A nanobody against a Synechococcus Hfq-related RNA-binding protein

The starting design is a 126-residue nanobody whose CDR3 lies along a strand of an Hfq-related RNA-binding protein from Synechococcus, while its CDR2 meets a charged patch nearby. All structures here are modeled, so every effect on binding is a prediction, not a measurement.

Target sequence: MTYRFSLADRAVVTDFNTGIPSVRRLQKVIKDRETLEVKLNTGDVFVGQLRWQDPDCLCLADTEGRESLLWRSAIAFIKVRPQS

Starting nanobody: EVQLVESGGGLVQPGGSLRLSCAASGRTLSNYYMAWFRQAPGQEREFVAGISPDGDTTLYADSVRGRFTNSRDNSKNTLYLQMNSLRAEDTAVYYCAAFNPIYLSRISDRSFYDYWGQGTLVTVSS

Predicted complex (target, then binder):
């Protein structure tokens, strides 16, 4: 048994450092409803508004209003676009 | 309403160059993603090149990468496609398109584009 579930409650407390500049910038993106342009490691470019984030994922709404989770590890880069 | 009008198409020899323009009217499109698509006879309309509102992100179809350059001039509300080293397979009607993302959108996917021009014919023939 790994401490991920035996250490999980302590690891969860330390897993999401909201003091990191990148996380803080994305918190502002959510608050200000800015548009994210996301290039994936596959070369695809997606664009949309960020609803929420956690340590592993970014959540964006699709055209149906459902949530799409982008795993941080699949992202090559992000650009933030001003709200039009 | 928004109108997109392509120009600059024509007949050119293989290895030649053309520059396409897309003039937008009815609305300023400076906050819009814009793209070029093309359609050869008997084929589906395919993505050629996309560009972000400020022009700093571009995406190209593999078949045109390194030969085509997509650019925009927001002060003129105009999109450009510089096509170099043209080949016979580049023969198609070229369409200008635009959308403003509200939801998650893939910029190479034609289904997200709200506005379309009528097209300009490019023929590459020896």
């Amino acid at each position: 048994m790994t401490y991920r579930f035996s250490l999980a409650d302590r690891a969860v407390v330390t897993d999401f450092n909201t003091g990191i500049p990148s996380v803080r910038r994305l918190q502002k993106v959510i608050k200000d409803r800015e548009t994210l342009e996301v290039k994936l490691n596959t070369g695809d470019v997606f664009v949309g508004q960020l609803r929420w984030q956690d340590p592993d994922c970014l959540c964006l709404a699709d055209t149906e209003g459902r949530e799409s989770l982008l795993w941080r590890s699949a992202i090559a880069f992000i650009k933030v676009r001003p709200q039009s | 309403e928004v109108q997109l009008v392509e120009s600059g198409g024509g007949l050119v020899q293989p290895g030649g160059s053309l520059r396409l323009s897309c003039a937008a009217s009815g609305r300023t499109l400076s906050n819009y993603y814009m793209a070029w698509f093309r359609q050869a006879p008997g084929q589906e309309r395919e993505f050629v090149a996309g560009i972000s509102p400020d022009g700093d992100t571009t995406l190209y179809a593999d078949s045109v990468r390194g030969r085509f350059t997509n650019s925009r001039d927001n002060s003129k509300n105009t999109l450009y496609l510089q096509m170099n080293s043209l080949r016979a397979e580049d023969t198609a009607v070229y369409y200008c398109a635009a959308f403003n993302p509200i939801y998650l959108s893939r910029i190479s996917d034609r289904s997200f584009y709200d506005y379309w021009g009528q097209g300009t014919l490019v023929t590459v023939s020896s």

Numbering is sequential along each chain, not by an antibody scheme. Substituted residues always belong to the binder, and the partners they touch to the target.

1. S52W, R106K and I107V change a CDR2 serine hydrogen-bonded to Arg81, a CDR3 arginine salt-bridged to Asp44, and a CDR3 isoleucine backbone-paired with Val45. Is the predicted effect on affinity enhancing, neutral or detrimental? Detrimental. No reliable pose emerges, so the starting design remains the running best. Tryptophan may be too large for the serine's place.

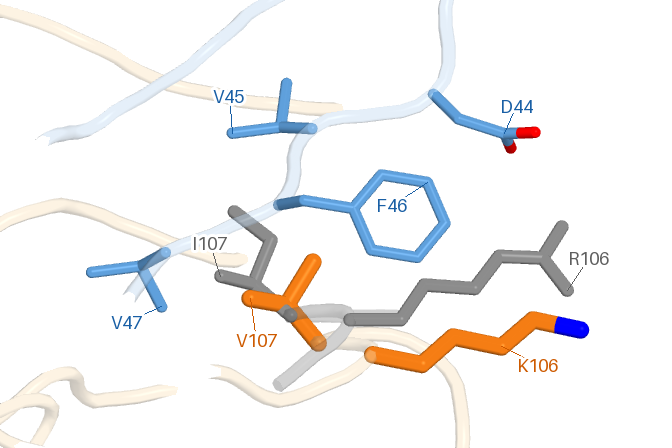
R106K and I107V near target Asp44 to Val47, overlaid on the earlier pose, with old side chains gray, new ones orange and target residues blue. Throughout, dashed lines are the polar contacts of just the one model drawn; some don't hold up in repeat predictions, and the text doesn't count them.

2. S52W and D54G replace two partners of Arg81, one hydrogen-bonded and one salt-bridged. What happens to modeled binding? It is impaired, and the placement is uncertain. Neither new side chain can supply the oxygen that arginine accepts as a partner.

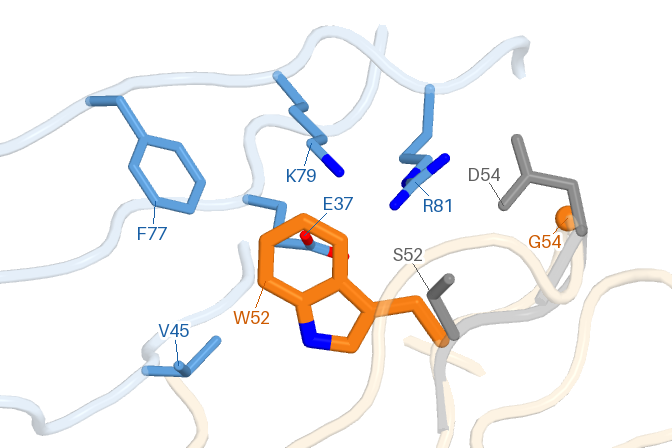
S52W and D54G overlaid near target Glu37, Lys79 and Arg81.

3. Y33H, D56W and Y103L alter a CDR1 tyrosine touching Glu37 and Val47, an aspartate bridging Lys79 and Arg81, and a tyrosine against Ala61 to Thr63. Where does this variant stand against the running best? Behind it in predicted binding, with no dependable pose. Removing the aspartate's charge may contribute.

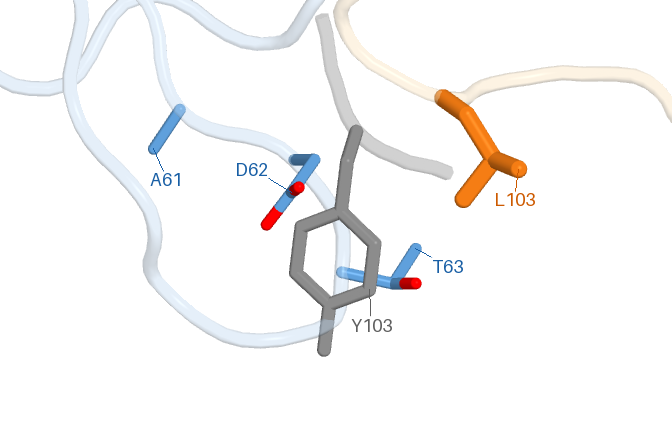
Y103L beside target Ala61, Asp62 and Thr63.

4. F99Y and F112R change CDR3 phenylalanines resting on Val47 and Thr63, respectively. Is that bad news for binding? Yes, predicted binding suffers, and the complex is uncertain. A hydroxyl and a charge may be costly additions where nonpolar rings served.

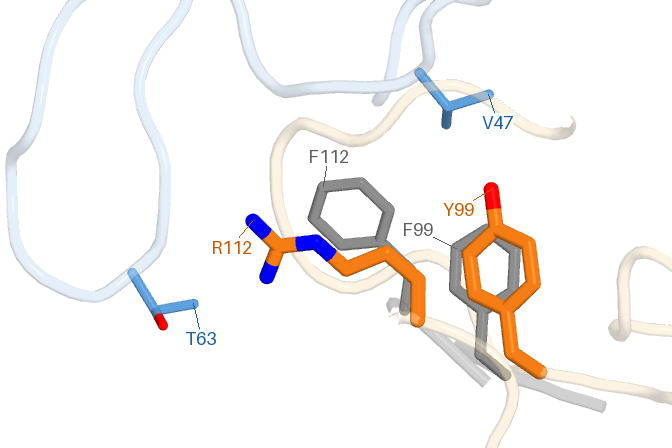
F99Y and F112R with target Val47 and Thr63.

5. D56N, Y103N and S105D replace the aspartate at Lys79 and Arg81, the ring at Ala61 to Thr63, and a serine backbone-bonded to Val47. Should this count as a downgrade? Yes, a predicted downgrade, without a trustworthy pose. Asparagine cannot form salt bridges, and the new aspartate may sit poorly beside a nonpolar strand.

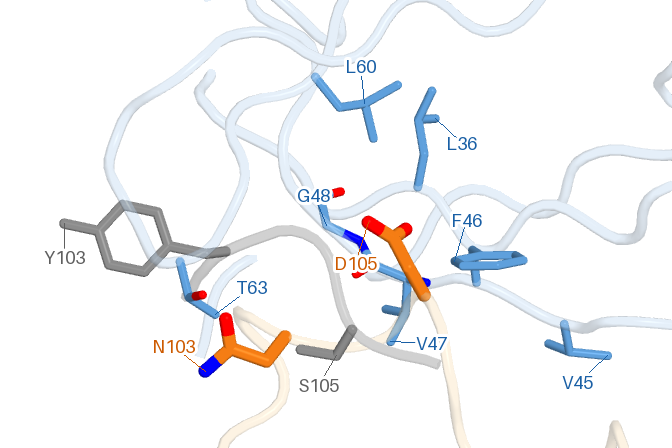
Y103N and S105D overlaid near target Phe46, Val47 and Thr63.

6. Y33R, T57V and Y103Q change the tyrosine at Glu37 and Val47, a threonine hydrogen-bonded to Glu37, Lys79 and Arg81, and the ring at Ala61 to Thr63. How should the computed effect be classified? As detrimental, with the binding mode unresolved. Two rings and the threonine's hydroxyl go together, and any of them could matter.

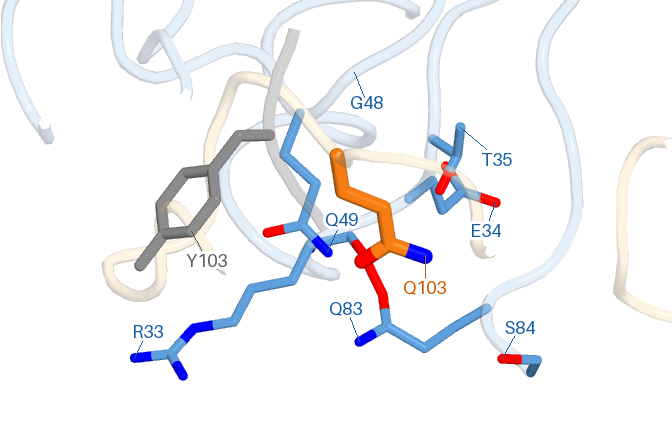
Y103Q overlaid near target Thr35, Gly48 and Gln49.

7. D54T, L104F and S105D alter the aspartate paired with Arg81, a leucine against Phe46 and Leu60, and the serine bonded to Val47. Briefly, what of binding? It is predicted to weaken, and no clear pose forms. Lost charge pairing or crowding at the leucine's site could be responsible.

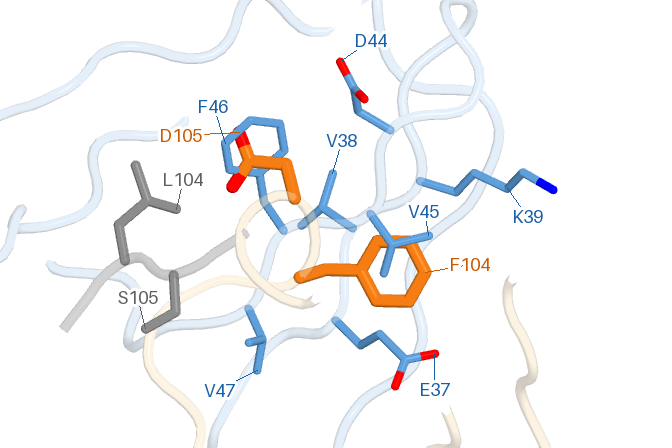
L104F and S105D overlaid near target Val45, Phe46 and Val47.

8. Y103F, S105A and R106K modify the ring at Ala61 to Thr63, the serine bonded to Val47, and the arginine touching Asp44 and Phe46. Where does this variant stand? Ahead in predicted binding, so all three substitutions are carried forward. Phe103 keeps Asp62 and Thr63 but leaves Ala61, Ala105 preserves the backbone bond, and Lys106 retains both partners, including the salt bridge. Elsewhere, binder Asp56 no longer lies close to the like-charged target Glu37. That relief, or shedding two dispensable hydroxyls, may explain the gain, but no substitution is isolated.

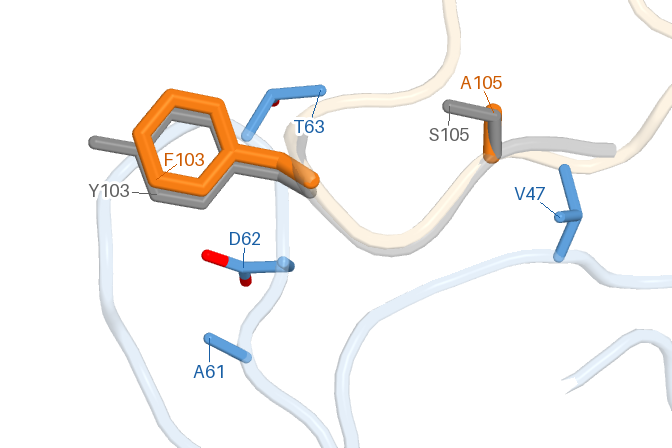
Y103F and S105A with target Val47 and Ala61 to Thr63.

9. S52W and I107V change the serine bonded to Arg81 and the isoleucine against Val45. Does this spell trouble? Yes, predicted binding falls sharply, and the pose becomes unreliable. Adding an indole is the more drastic change and so the likelier cause.

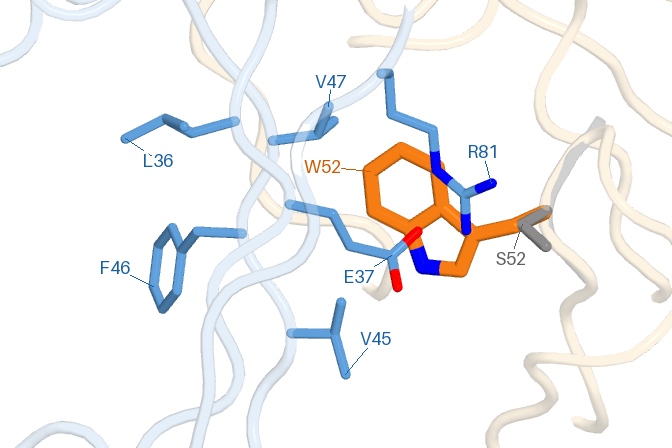
S52W overlaid near target Glu37, Val47 and Arg81.

10. S52W and F99L replace that same serine and the ring on Val47. Is this a step down from the running best? Yes, a large one by prediction, with no settled pose. Tryptophan at 52 has now lost in several combinations, which suggests a poor fit, though it is never tested alone.

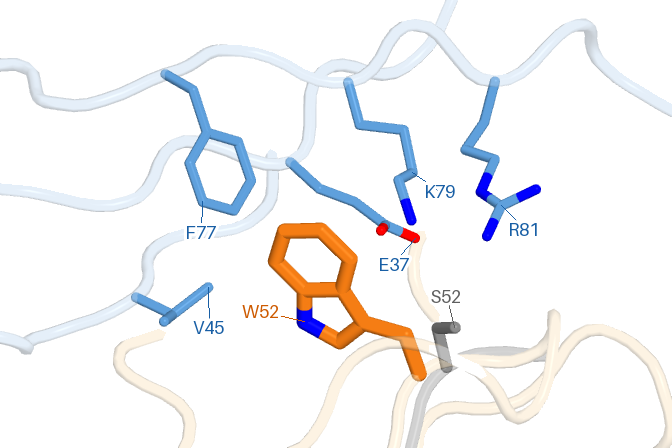
S52W near target Glu37, Lys79 and Arg81.

11. L104H and A105M change the leucine against Phe46, Leu60 and Asp62 and the alanine bonded to Val47. Is the modeled effect enhancing, neutral or detrimental? Strongly detrimental, leaving the placement in doubt. A polar ring may not suit the hydrophobic patch, and methionine may obstruct backbone pairing.

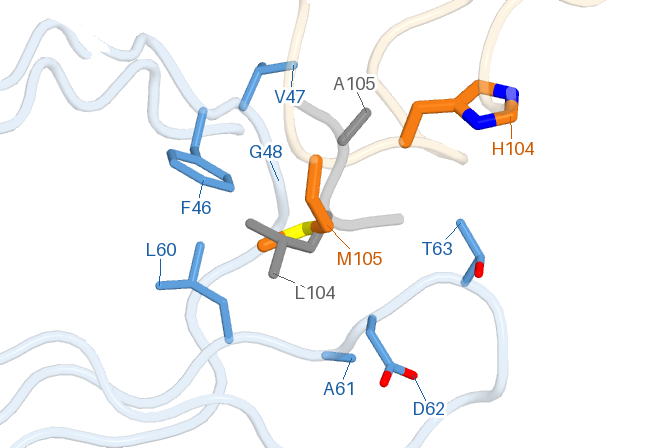
L104H and A105M overlaid near target Phe46, Val47 and Leu60.

12. F103D, A105V and K106R alter the ring on Asp62 and Thr63, the alanine at Val47, and the lysine paired with Asp44. What becomes of binding? It is predicted to be much weaker, with no credible pose. Arginine worked at 106 in the starting model, so repulsion from target Asp62 or the branched valine is more suspect.

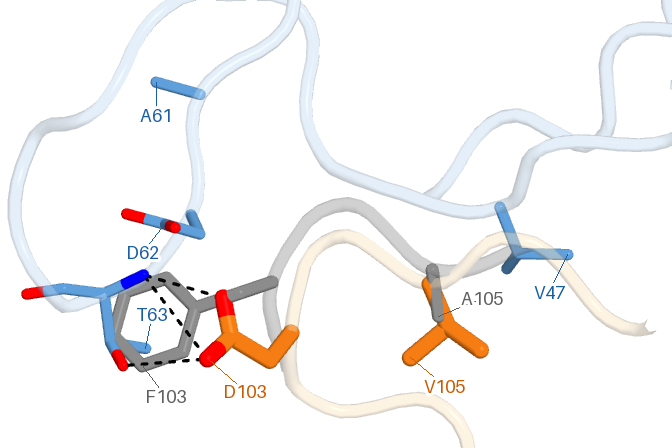
F103D and A105V with target Val47 and Ala61 to Thr63.

13. Y33V, L104F and K106R replace a tyrosine now hydrogen-bonded to Glu37 and Arg81, the leucine at Phe46 and Leu60, and the lysine at Asp44. How does this variant compare with the running best? It is far behind in predicted binding and cannot be placed reliably. Valine cannot make the tyrosine's bonds, and phenylalanine may overfill the leucine's site.

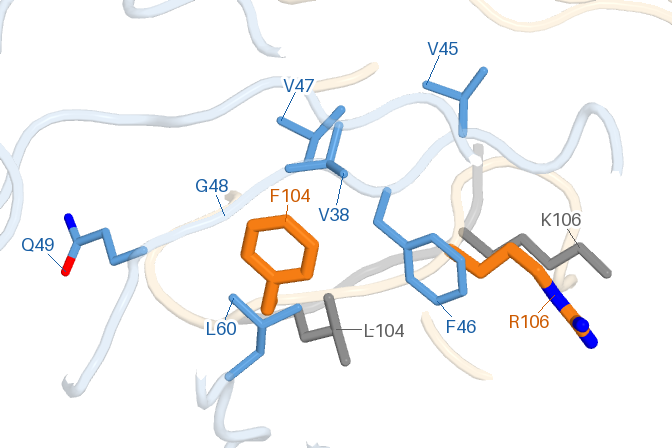
L104F and K106R near target Val45, Phe46 and Leu60.

14. P53W and I107V change a CDR2 proline with no lasting target contact and the isoleucine against Val45. Is that bad news? No, predicted binding rises greatly, and this variant becomes the running best. Trp53 spreads over Thr35, Glu37, Val47, Lys79, Arg81 and Pro82, while Val107 keeps its backbone bond and also touches Val47. Binder Asn31 gains a backbone bond to Arg81, Asp54 switches from Arg81 to Lys79, and Tyr33 gives up its Glu37 bond and Val47 contact. The broad indole probably drives the gain by covering nonpolar surface, including the stems of charged side chains, although the valine's share is unknown.

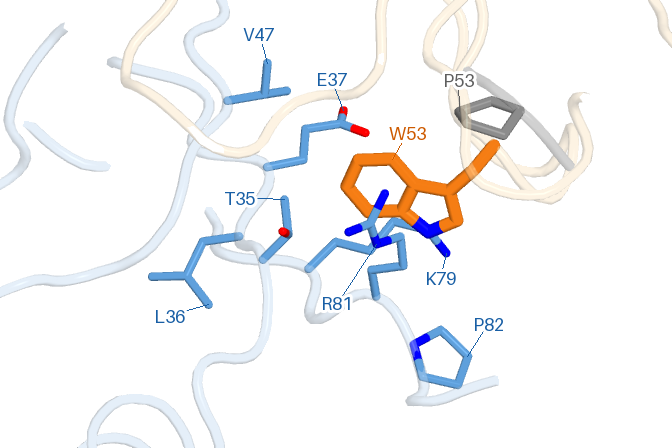
P53W among target Thr35, Glu37, Val47, Lys79, Arg81 and Pro82.

15. S52A and L104I alter a serine that now only grazes Glu37 and Lys79, and the leucine against Phe46, Leu60 and Ala61. Is this a downgrade? Yes, a steep predicted one. Ala52 touches Arg81, binder Asp54 regains its Arg81 salt bridge, and Ile104 adds Asp62 and Ser68. However, binder Asn31 loses Arg81 and Trp53 loses Glu37. The contacts do not clearly explain the drop, though a disturbed arrangement around Arg81 may contribute.

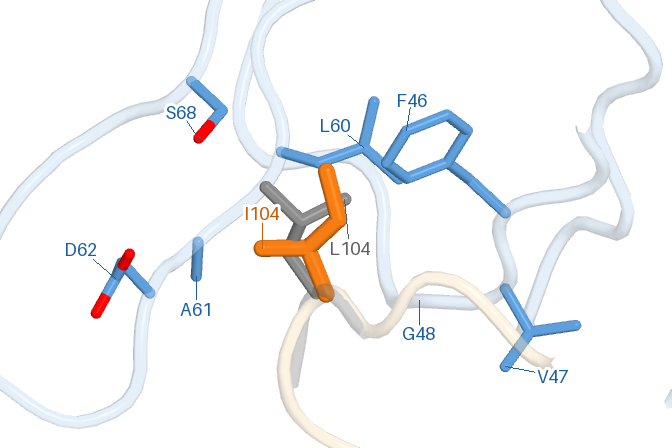
L104I with target Phe46, Leu60, Asp62 and Ser68.

16. N31Y, D56Y and L59W put aromatic rings in place of an asparagine at Arg81, an aspartate salt-bridged to Lys79, and a leucine on Val45. How is the computed effect classed? As heavily detrimental, with no convincing pose. The lost charge and added bulk may disrupt sites that are already occupied.

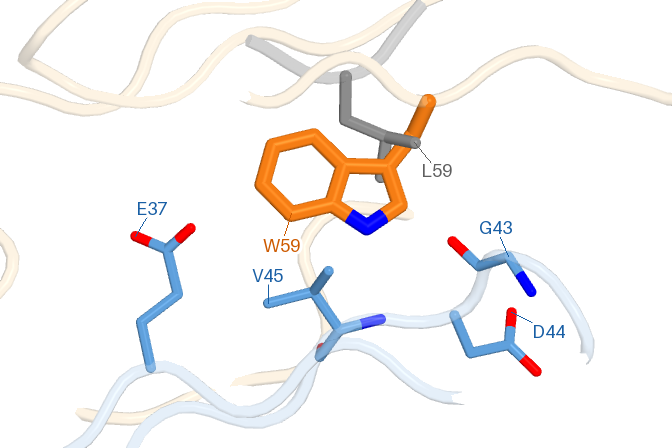
L59W near target Glu37 and Gly43 to Val45.

17. L59M and P101D replace the leucine on Val45 and a CDR3 proline against Thr35 and Val47. What do they do to modeled binding? They impair it severely, and the pose is uncertain. Aspartate plausibly removes the proline's rigidity and puts charge against nonpolar surface, but methionine cannot be excluded as a cause.

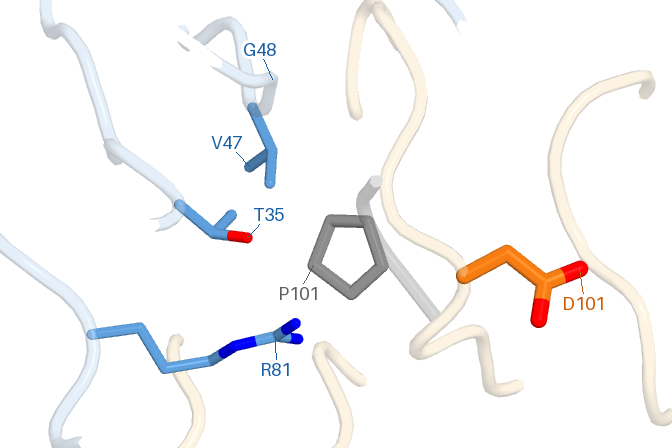
P101D near target Thr35, Val47 and Arg81.

The best design overall is variant 14, carrying P53W, Y103F, S105A, R106K and I107V. It has a confidently modeled interface and is predicted to bind far better than the start.

Final sequence: EVQLVESGGGLVQPGGSLRLSCAASGRTLSNYYMAWFRQAPGQEREFVAGISWDGDTTLYADSVRGRFTNSRDNSKNTLYLQMNSLRAEDTAVYYCAAFNPIFLAKVSDRSFYDYWGQGTLVTVSS

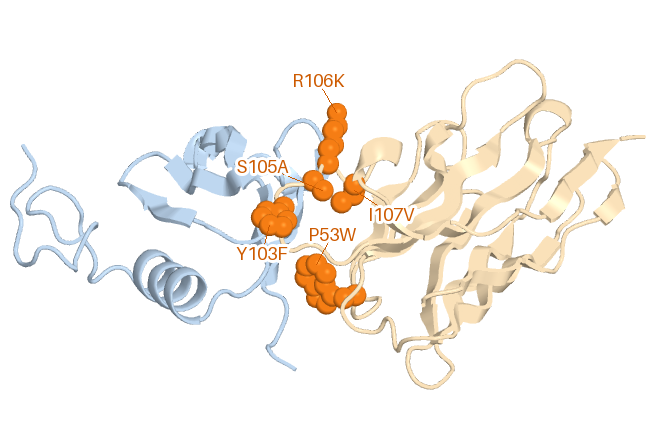
The final complex, with the target pale blue, the binder pale orange and the changed side chains as orange spheres.

The predictions favor a CDR3 whose backbone, at binder positions 102, 104, 105 and 107, bonds to target Gln49, Ala61, Val47 and Val45, respectively. Its preferred side chains are mostly nonpolar: Phe99 and Pro101 over target Val47, Phe103 at Asp62 and Thr63, Leu104 against Phe46 and Leu60, a small residue at 105, and valine at 107. A positive charge at 106 answers target Asp44.

In CDR2, they favor tryptophan at 53 across the patch bounded by target Thr35 and Pro82, aspartates at 54 and 56 for Lys79, threonine at 57 for Glu37, and leucine at 59 on Val45. Serine is best left at 52. The changes to avoid, all inferred from combined substitutions, are bulk at 52 or 105, acidic residues at 101, 103 or 105, replacement of Leu104, and loss of the CDR2 negative charges.